The target is sulfurtransferase complex subunit TusC, from unclassified Enterobacteriaceae.

Target sequence: MNKIAFIFSQAPYGNNSGQEGLDTIISISSFHEDIALFFIGDGIFQIIAKQKPEKILFPNYSISFSILNICNINDYFICSDSLKRLGLKNFDKKKYWTVPIKIIDSLFWKKKLNNYDKILHF

Starting nanobody, numbered sequentially like the target: QVQLQESGGGLVQAGGSLRLSCAASGTTDLIVYMGWYRQAPGKERELVAGILYNGKTAYADSVKSRFTISRDNAKNTVYLQMNSLKPEDTAVYYCAAILRRDYNYLYWGQGTQVTVSS

Co-folded model of the target and the binder:
Amino acid sequence: MNKIAFIFSQAPYGNNSGQEGLDTIISISSFHEDIALFFIGDGIFQIIAKQKPEKILFPNYSISFSILNICNINDYFICSDSLKRLGLKNFDKKKYWTVPIKIIDSLFWKKKLNNYDKILHF
Amino acid sequence: QVQLQESGGGLVQAGGSLRLSCAASGTTDLIVYMGWYRQAPGKERELVAGILYNGKTAYADSVKSRFTISRDNAKNTVYLQMNSLKPEDTAVYYCAAILRRDYNYLYWGQGTQVTVSS
């Protein structure tokens, strides 16, 4: 089986990169078992949860990439250096993210990506 | 703006069946996700079942084997077949959808009441 990594480096604002990446993942998920998502730079904003149930009678926060759970996609990685640079180093709790993330530092980032047969950038 | 219209709710005795429908209108965008959620009085809204446009589904553990979600992509309509209903299933059932071009936002219907009596 081919292992496929999806790298998201752009924010969800002013472009279609998140939409195109999500659509591609859903389209191929029936044919590939080993998909992982990697978030670096501004791509980290693709999966930040709105923290605000206080306005609240109904859920009103983003759930976009969380639907990939239906496709059994469980590997979501965030670059720790990007978190520090964006001032988000304290965002280590599940409640901050729409998906179950794992934070990896730059020393292991390249090693982790080397495990994948194909890398797609969005 | 997309509009979601639920139908098929009502009163049913325990052990009975109902089929809910939700039709989406007001958009030409691909609807990547449709789901059913429910909220009983005094409780938080919870996922019941969801379906992606490629046919993949997920269910809450409490409804597995009793409920079946399906969708008709040509009609932009999602269905929830509810069998072996229990009083615990009593709730307002809401349809929800995610559009491809607005993938960070969950659109909601207005809800339909399901009441399961003993």

All structures and outcomes here are model predictions, and none has been checked by experiment.

## Mutant 1: D102N

Asp102, in the binder's CDR3, has no stable contact with the target. Removing its charge is predicted to be harmless but brings no gain, so the starting design remains the incumbent. Asn102 makes no lasting contact either, and the binder's framework loses its packing on target Phe58 at no apparent cost.

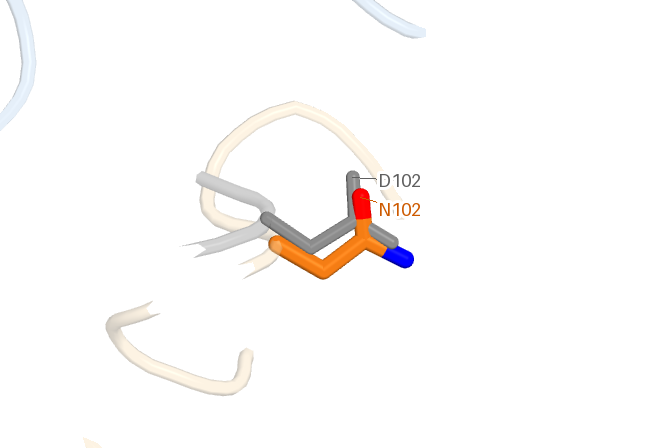
D102N has no target residue near enough to draw; close-ups show old side chains in gray, new ones in orange and target residues in blue. Here and below, any dashes link polar atoms that lie close in one sampled model; only those that persist from model to model count as bonds in the text.

## Mutant 2: Y103R

Tyr103 of CDR3 lies against target Gly18, Gln19, Leu22, Ser64 and Phe65 and hydrogen-bonds to Gln46. Arginine here is predicted to be harmful, and the incumbent stays. The mutant cannot be placed reliably on the target, perhaps because a flexible, charged chain is a poor replacement for a ring in this partly hydrophobic site.

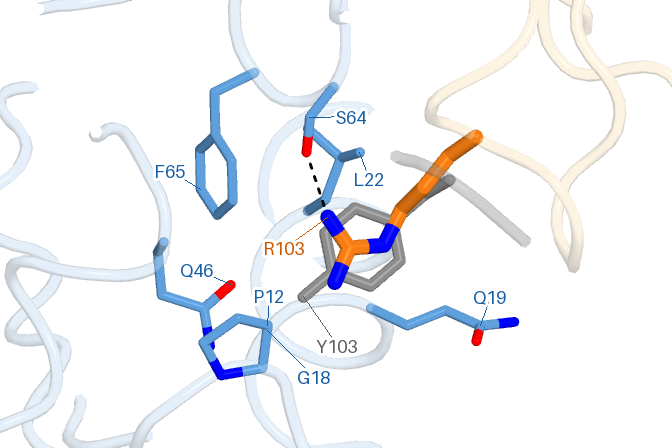
Y103R, with target Gln19, Leu22, Gln46, Ser64 and Phe65.

## Mutant 3: I98L/R101P/N104G

In CDR3, Ile98 packs against target Ile63, Arg101 grazes Gln19, and the backbone of Asn104 hydrogen-bonds to Ser62. The combination is predicted to be harmful and is dropped. No dependable binding mode emerges. Proline and glycine may disturb the loop's shape, but no single substitution can be blamed.

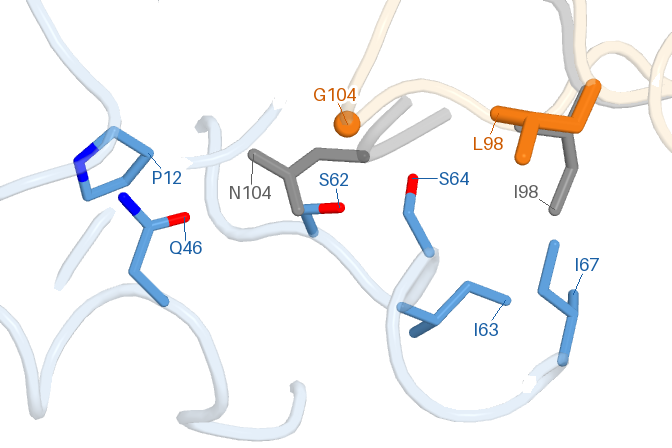
N104G and I98L, with target Ser62, Ile63, Ser64 and Ile67.

## Mutant 4: N54F/R101G/L106W

Asn54 in CDR2 rests on target Ile26 and hydrogen-bonds to its backbone and to Ser29. In CDR3, Arg101 skims Gln19 and Leu106 contacts Ile63. Together the substitutions are predicted to be helpful, and this mutant becomes the incumbent.

The binder shifts on the target. Phe54 packs against Ile26 and Ser30, Gly101 stays marginal, and Trp106 covers Ile63, Ser64 and Ile67 while hydrogen-bonding to Ser64. Binder Ile98 now reaches Ile67, though Leu52 leaves it. The larger rings plausibly bury more helical surface, but their individual shares are unknown.

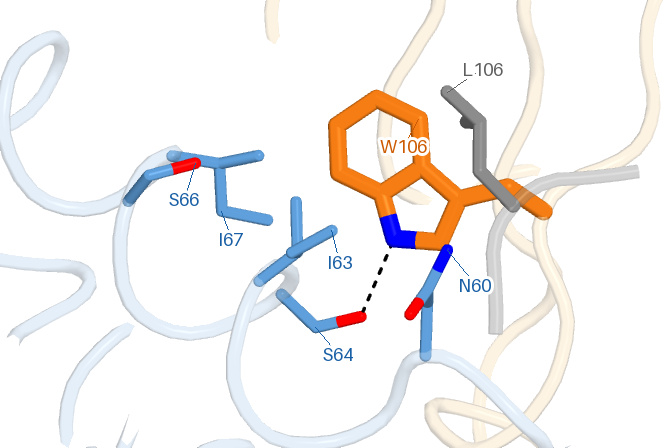
L106W, with target Ile63, Ser64 and Ile67.

## Mutant 5: N104I

In the shifted pose, binder Asn104 hydrogen-bonds to target Gln19. The prediction for isoleucine is harmful, so it is not kept. Ile104 packs against Gln19, Phe58 and Tyr61, but the hydrogen bond goes and binder Tyr103 loses its packing on Tyr61 and Ser64. A branched hydrophobic side chain may unsettle its neighbor.

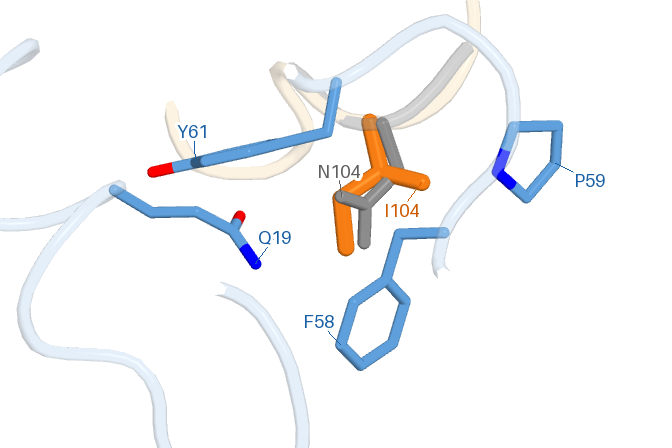
N104I, with target Gln19, Phe58 and Tyr61.

## Mutant 6: N104S

The same Asn104, bonded to target Gln19, becomes serine. This is predicted to be helpful and is carried forward. Ser104 sits against target Tyr61 without the Gln19 bond, and binder Tyr103 no longer packs on Ser64. A polar residue may suit this spot, but the contacts do not explain serine's edge over asparagine.

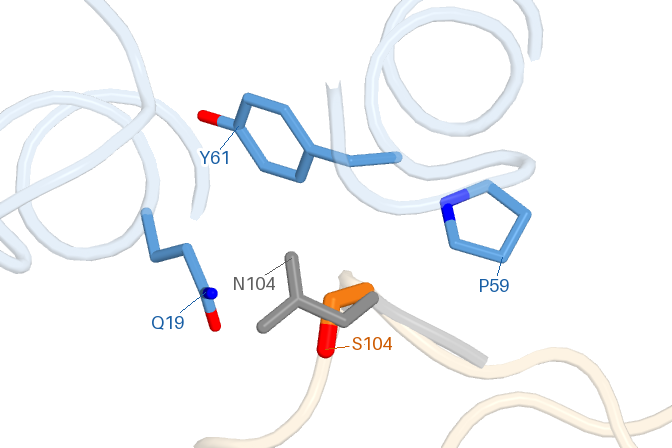
N104S, with target Gln19, Pro59 and Tyr61.

## Mutant 7: G50I/Y103G/W106P

Gly50 in CDR2 only brushes target Ile70. Binder Tyr103 now contacts Gln19, Leu22, Asp23, Ile26 and Tyr61, hydrogen-bonding to Asp23 and, through its backbone, to Gln19 and Ser64. Trp106 covers Ile63, Ser64 and Ile67. The set is predicted to be very harmful and is discarded. No credible complex forms, probably because both CDR3 rings are removed, although added bulk at position 50 could contribute.

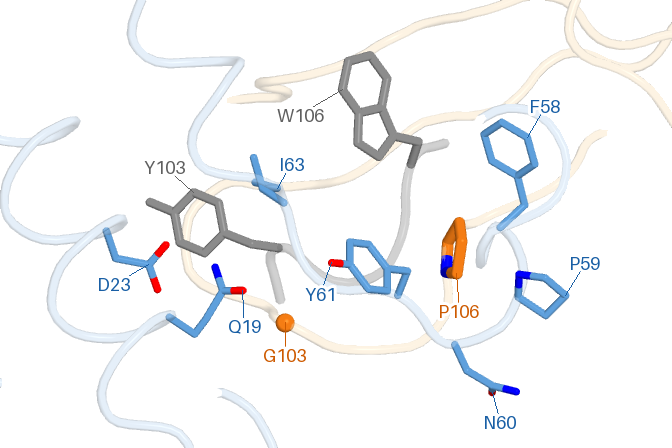
Y103G and W106P, with target Gln19, Asp23, Tyr61 and Ile63.

## Mutant 8: I98L

Binder Ile98 rests on target Ile67. Taken alone, leucine is predicted to be harmless, with no advantage over the incumbent, which stays. Leu98 keeps the same contact, suggesting that either aliphatic shape serves and that this substitution alone does not account for mutant 3.

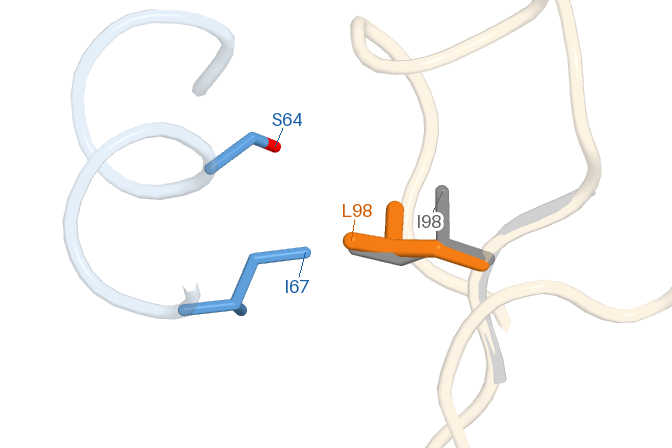
I98L, with target Ser64 and Ile67.

## Mutant 9: F54Q/T57W/G101N

Binder Phe54 packs against target Ile26 and Ser30, while Thr57 in CDR2 and Gly101 hardly reach Ile70 and Gln19, respectively. These substitutions are predicted to be harmful and are left behind. Gln54 trades ring packing for a hydrogen bond to the Ile26 backbone, Trp57 and Asn101 remain peripheral, and Trp106 loses target Ile63. Lost packing may outweigh the polar bonds gained here and elsewhere.

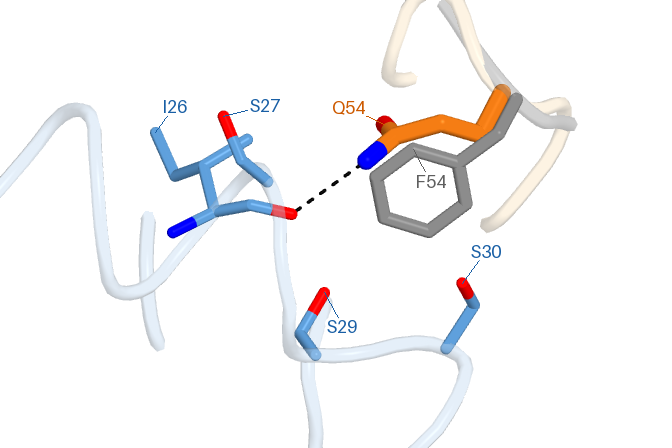
F54Q, with target Ile26, Ser29 and Ser30.

## Mutant 10: T57S/D102N/S104E/Y105K

Binder Ser104 contacts target Tyr61, Thr57 and Asp102 just skim Ile70 and Gln19, and Tyr105 in CDR3 has no settled partner. The model predicts a helpful effect, and all four substitutions enter the incumbent.

Glu104 spans target Asn60 and Tyr61, while the other new residues stay marginal or out of contact. Binder Tyr103 regains packing on Ser64, Trp106 keeps only its hydrogen bond there, and Arg100 in CDR3 loses its salt bridge to Asp23. Glutamate's longer reach is a possible reason for the gain, but it is not tried alone.

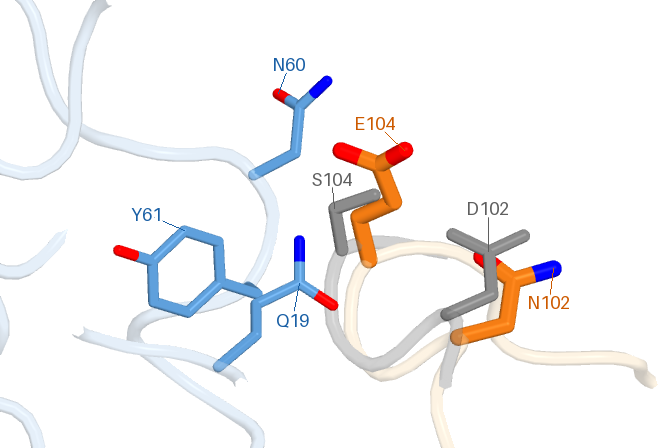
S104E and D102N, with target Gln19, Asn60 and Tyr61.

## Mutant 11: Y33H

Tyr33 in CDR1 lies across target Ile67 and Ile70. Histidine is predicted to be harmless, an even trade that is not adopted. His33 keeps Ile67 and gives up Ile70, so a smaller aromatic ring appears sufficient.

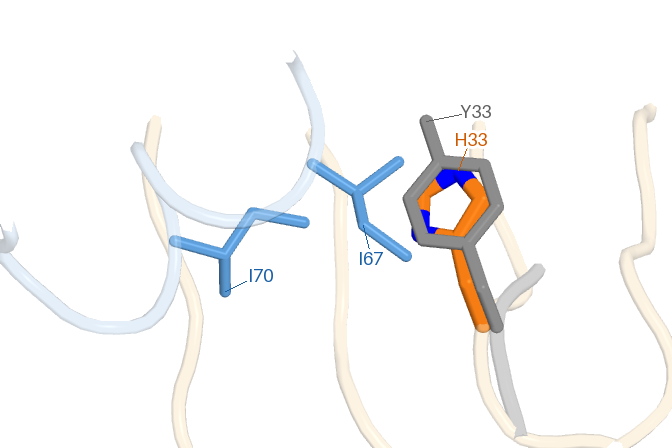
Y33H, with target Ile67 and Ile70.

## Mutant 12: F54Y/R100S/E104S/W106E

In the incumbent, Phe54 contacts target Ser29 and Ser30, Arg100 lies on Asp23, and Glu104 meets Asn60 and Tyr61. Trp106 covers Ile63 and Ile67 and bonds to Ser64. Changing all four is predicted to be harmful, and the incumbent holds.

Tyr54 packs on Ile26 and Ser30 and hydrogen-bonds to Ser29 and the Ile26 backbone. Ser100 bonds to Asp23, Ser104 moves to target Glu54, and Glu106 retains only Ile63. A charge beside the target's isoleucines is a likely liability, though not an isolated one.

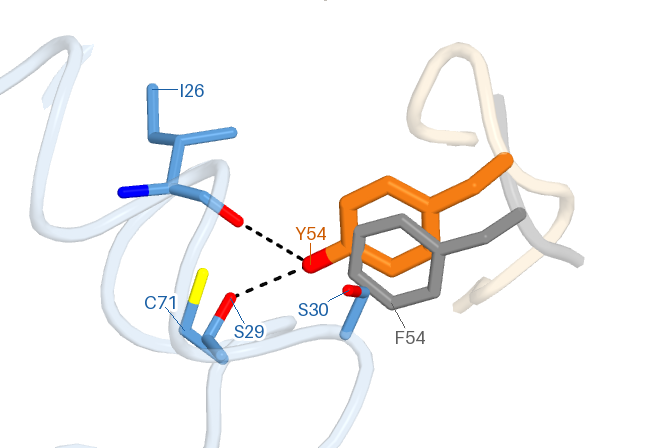
F54Y, with target Ile26, Ser29 and Ser30.

## Mutant 13: F54N/E104N/W106L

The starting residues return in place of Phe54 (on target Ser29 and Ser30), Glu104 (on Asn60 and Tyr61) and Trp106 (on Ile63, Ser64 and Ile67). The reversion is predicted to be harmful and is set aside. Asn54 hydrogen-bonds to both serines, Asn104 contacts Pro59 and Tyr61, and Leu106 reaches only Ile63. Binder Ile98 also loses Ile67, so thinner hydrophobic coverage may be responsible.

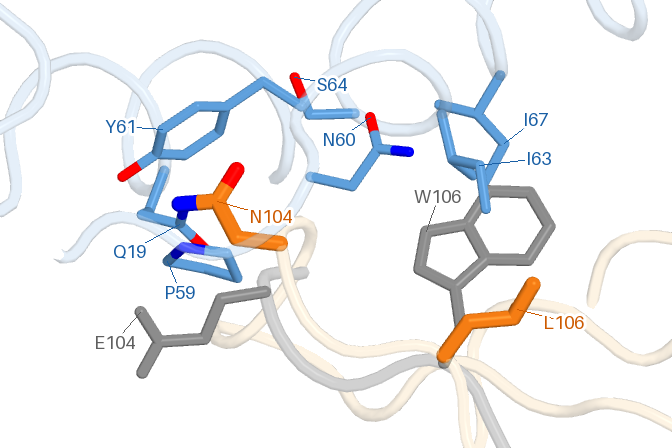
E104N and W106L, with target Asn60, Tyr61, Ile63 and Ile67.

## Mutant 14: F54L/R100F/Y103F

Binder Phe54 touches target Ser29 and Ser30, and Arg100 touches Asp23. Tyr103 sits among Gln19, Leu22, Ile26 and Ser64 and hydrogen-bonds to Asp23. A strongly harmful effect is predicted, so nothing is retained. The model finds no convincing placement. Replacing both polar partners of Asp23 with phenylalanine may leave its charge unsatisfied, although Leu54 could also matter.

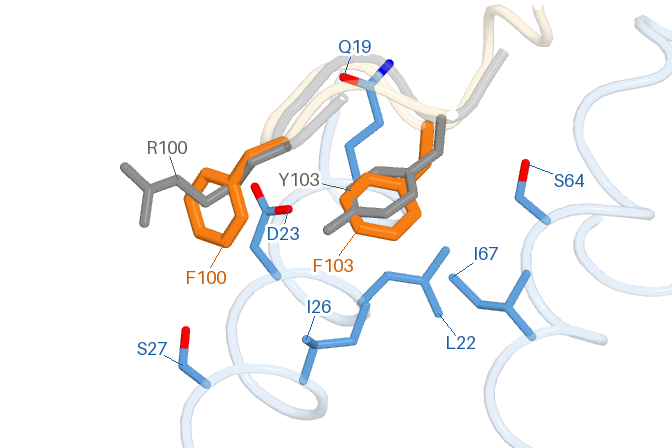
Y103F and R100F, with target Gln19, Leu22, Asp23 and Ile26.

## Mutant 15: F54H/S57T/W106A

Binder Phe54 rests on target Ser29 and Ser30, Ser57 grazes Ile70, and Trp106 spans Ile63 to Ile67. This mutant is predicted to be harmful and does not displace the incumbent. His54 packs on Ser30 and hydrogen-bonds to Ser29 and the Ile26 backbone, Thr57 stays peripheral, and Ala106 scarcely reaches Ile63. Again, new polar bonds seem unable to offset the missing tryptophan.

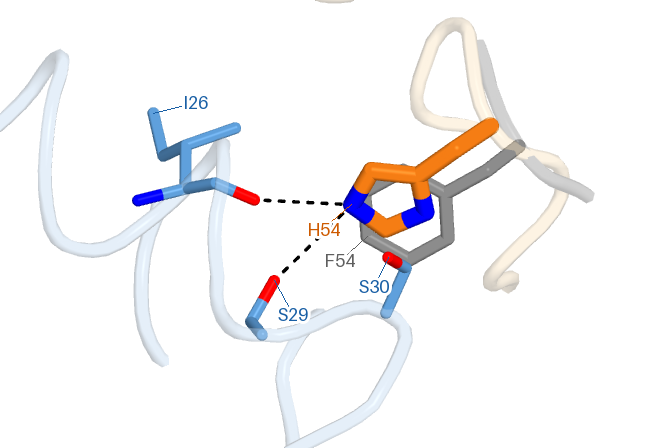
F54H, with target Ile26, Ser29 and Ser30.

## Mutant 16: Y53V

Tyr53 in CDR2 makes only glancing contact with target Ile26 and Ser27. Valine is predicted to be very harmful and is rejected. Val53 has no stable contact, binder Phe54 loses Ser29, and Lys56 leaves Ile70 and Cys71 for a bond to the Ser29 backbone. Tyrosine's own contacts hardly explain so large an effect; it may instead hold CDR2 in position.

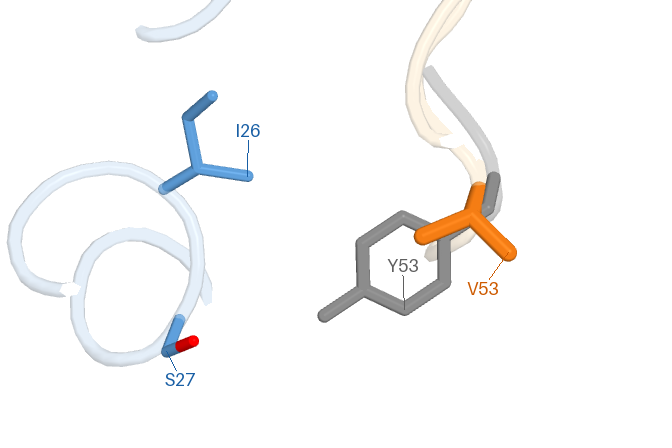
Y53V, with target Ile26 and Ser27.

## Mutant 17: Y33N

Binder Tyr33, on target Ile67 and Ile70, becomes asparagine. The predicted effect is severely harmful, leaving the incumbent in place. No reliable pose is found. Since histidine is tolerated, the missing feature is probably a flat ring to lay against Ile67.

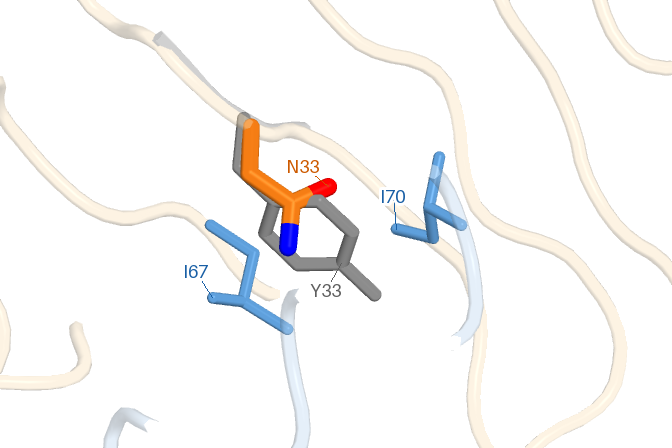
Y33N, with target Ile67 and Ile70.

## Mutant 18: Y33G

Glycine removes the side chain that binder Tyr33 presents to target Ile67 and Ile70. This is predicted to be very harmful and is not kept. Gly33 makes no lasting contact. Although binder Leu52 and Tyr103 find new partners, Lys56 loses Ile70, Arg100 loses Asp23 and Glu104 loses Asn60, suggesting that the ring helps seat the whole binder.

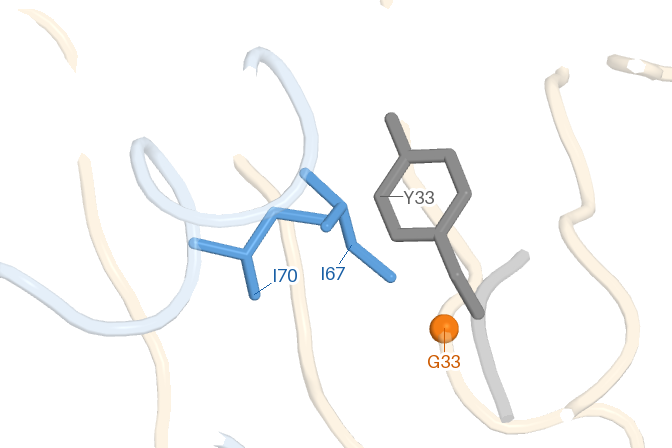
Y33G, with target Ile67 and Ile70.

## What the predictions favor

The best design is mutant 10, which carries N54F/T57S/R101G/D102N/N104E/Y105K/L106W. It is predicted to be far better than the start, with a confidently modelled interface.

Final sequence: QVQLQESGGGLVQAGGSLRLSCAASGTTDLIVYMGWYRQAPGKERELVAGILYFGKSAYADSVKSRFTISRDNAKNTVYLQMNSLKPEDTAVYYCAAILRGNYEKWYWGQGTQVTVSS

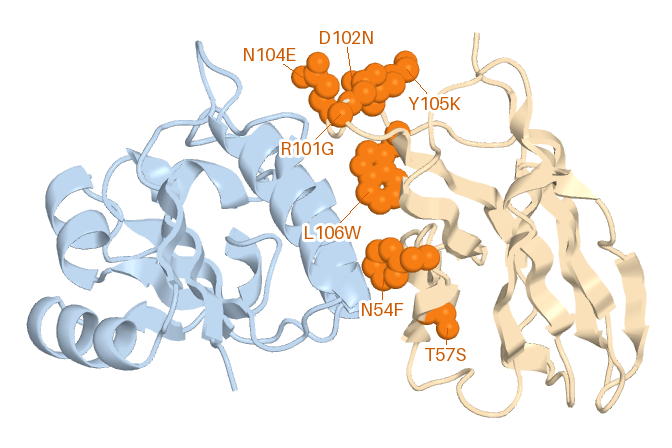
The final complex, with the target pale blue, the binder pale orange and side chains that differ from the start as orange spheres.

The predictions favor hydrophobic cover over target Ile63, Ile67 and Ile70. That means a ring at binder position 33 (tyrosine or histidine), isoleucine or leucine at 98, and probably tryptophan at 106, supported by Leu52, Lys56 and Ala58. On the helix running from target Gln19 to Ser30, they favor Tyr103, which combines packing with a hydrogen bond to Asp23, and Tyr53 despite its light contact. Phe54 and a polar residue at 104, serine or glutamate beside target Tyr61, complete the pattern. The evidence for positions 54 and 106, and for Glu104, comes only from combined substitutions.

The models argue against asparagine or glycine at 33, valine at 53, arginine at 103 and isoleucine at 104. More tentatively, they disfavor trading ring packing for extra hydrogen bonds and surrounding target Asp23 with nonpolar groups. Binder positions 57, 101, 102 and 105 contribute little direct contact.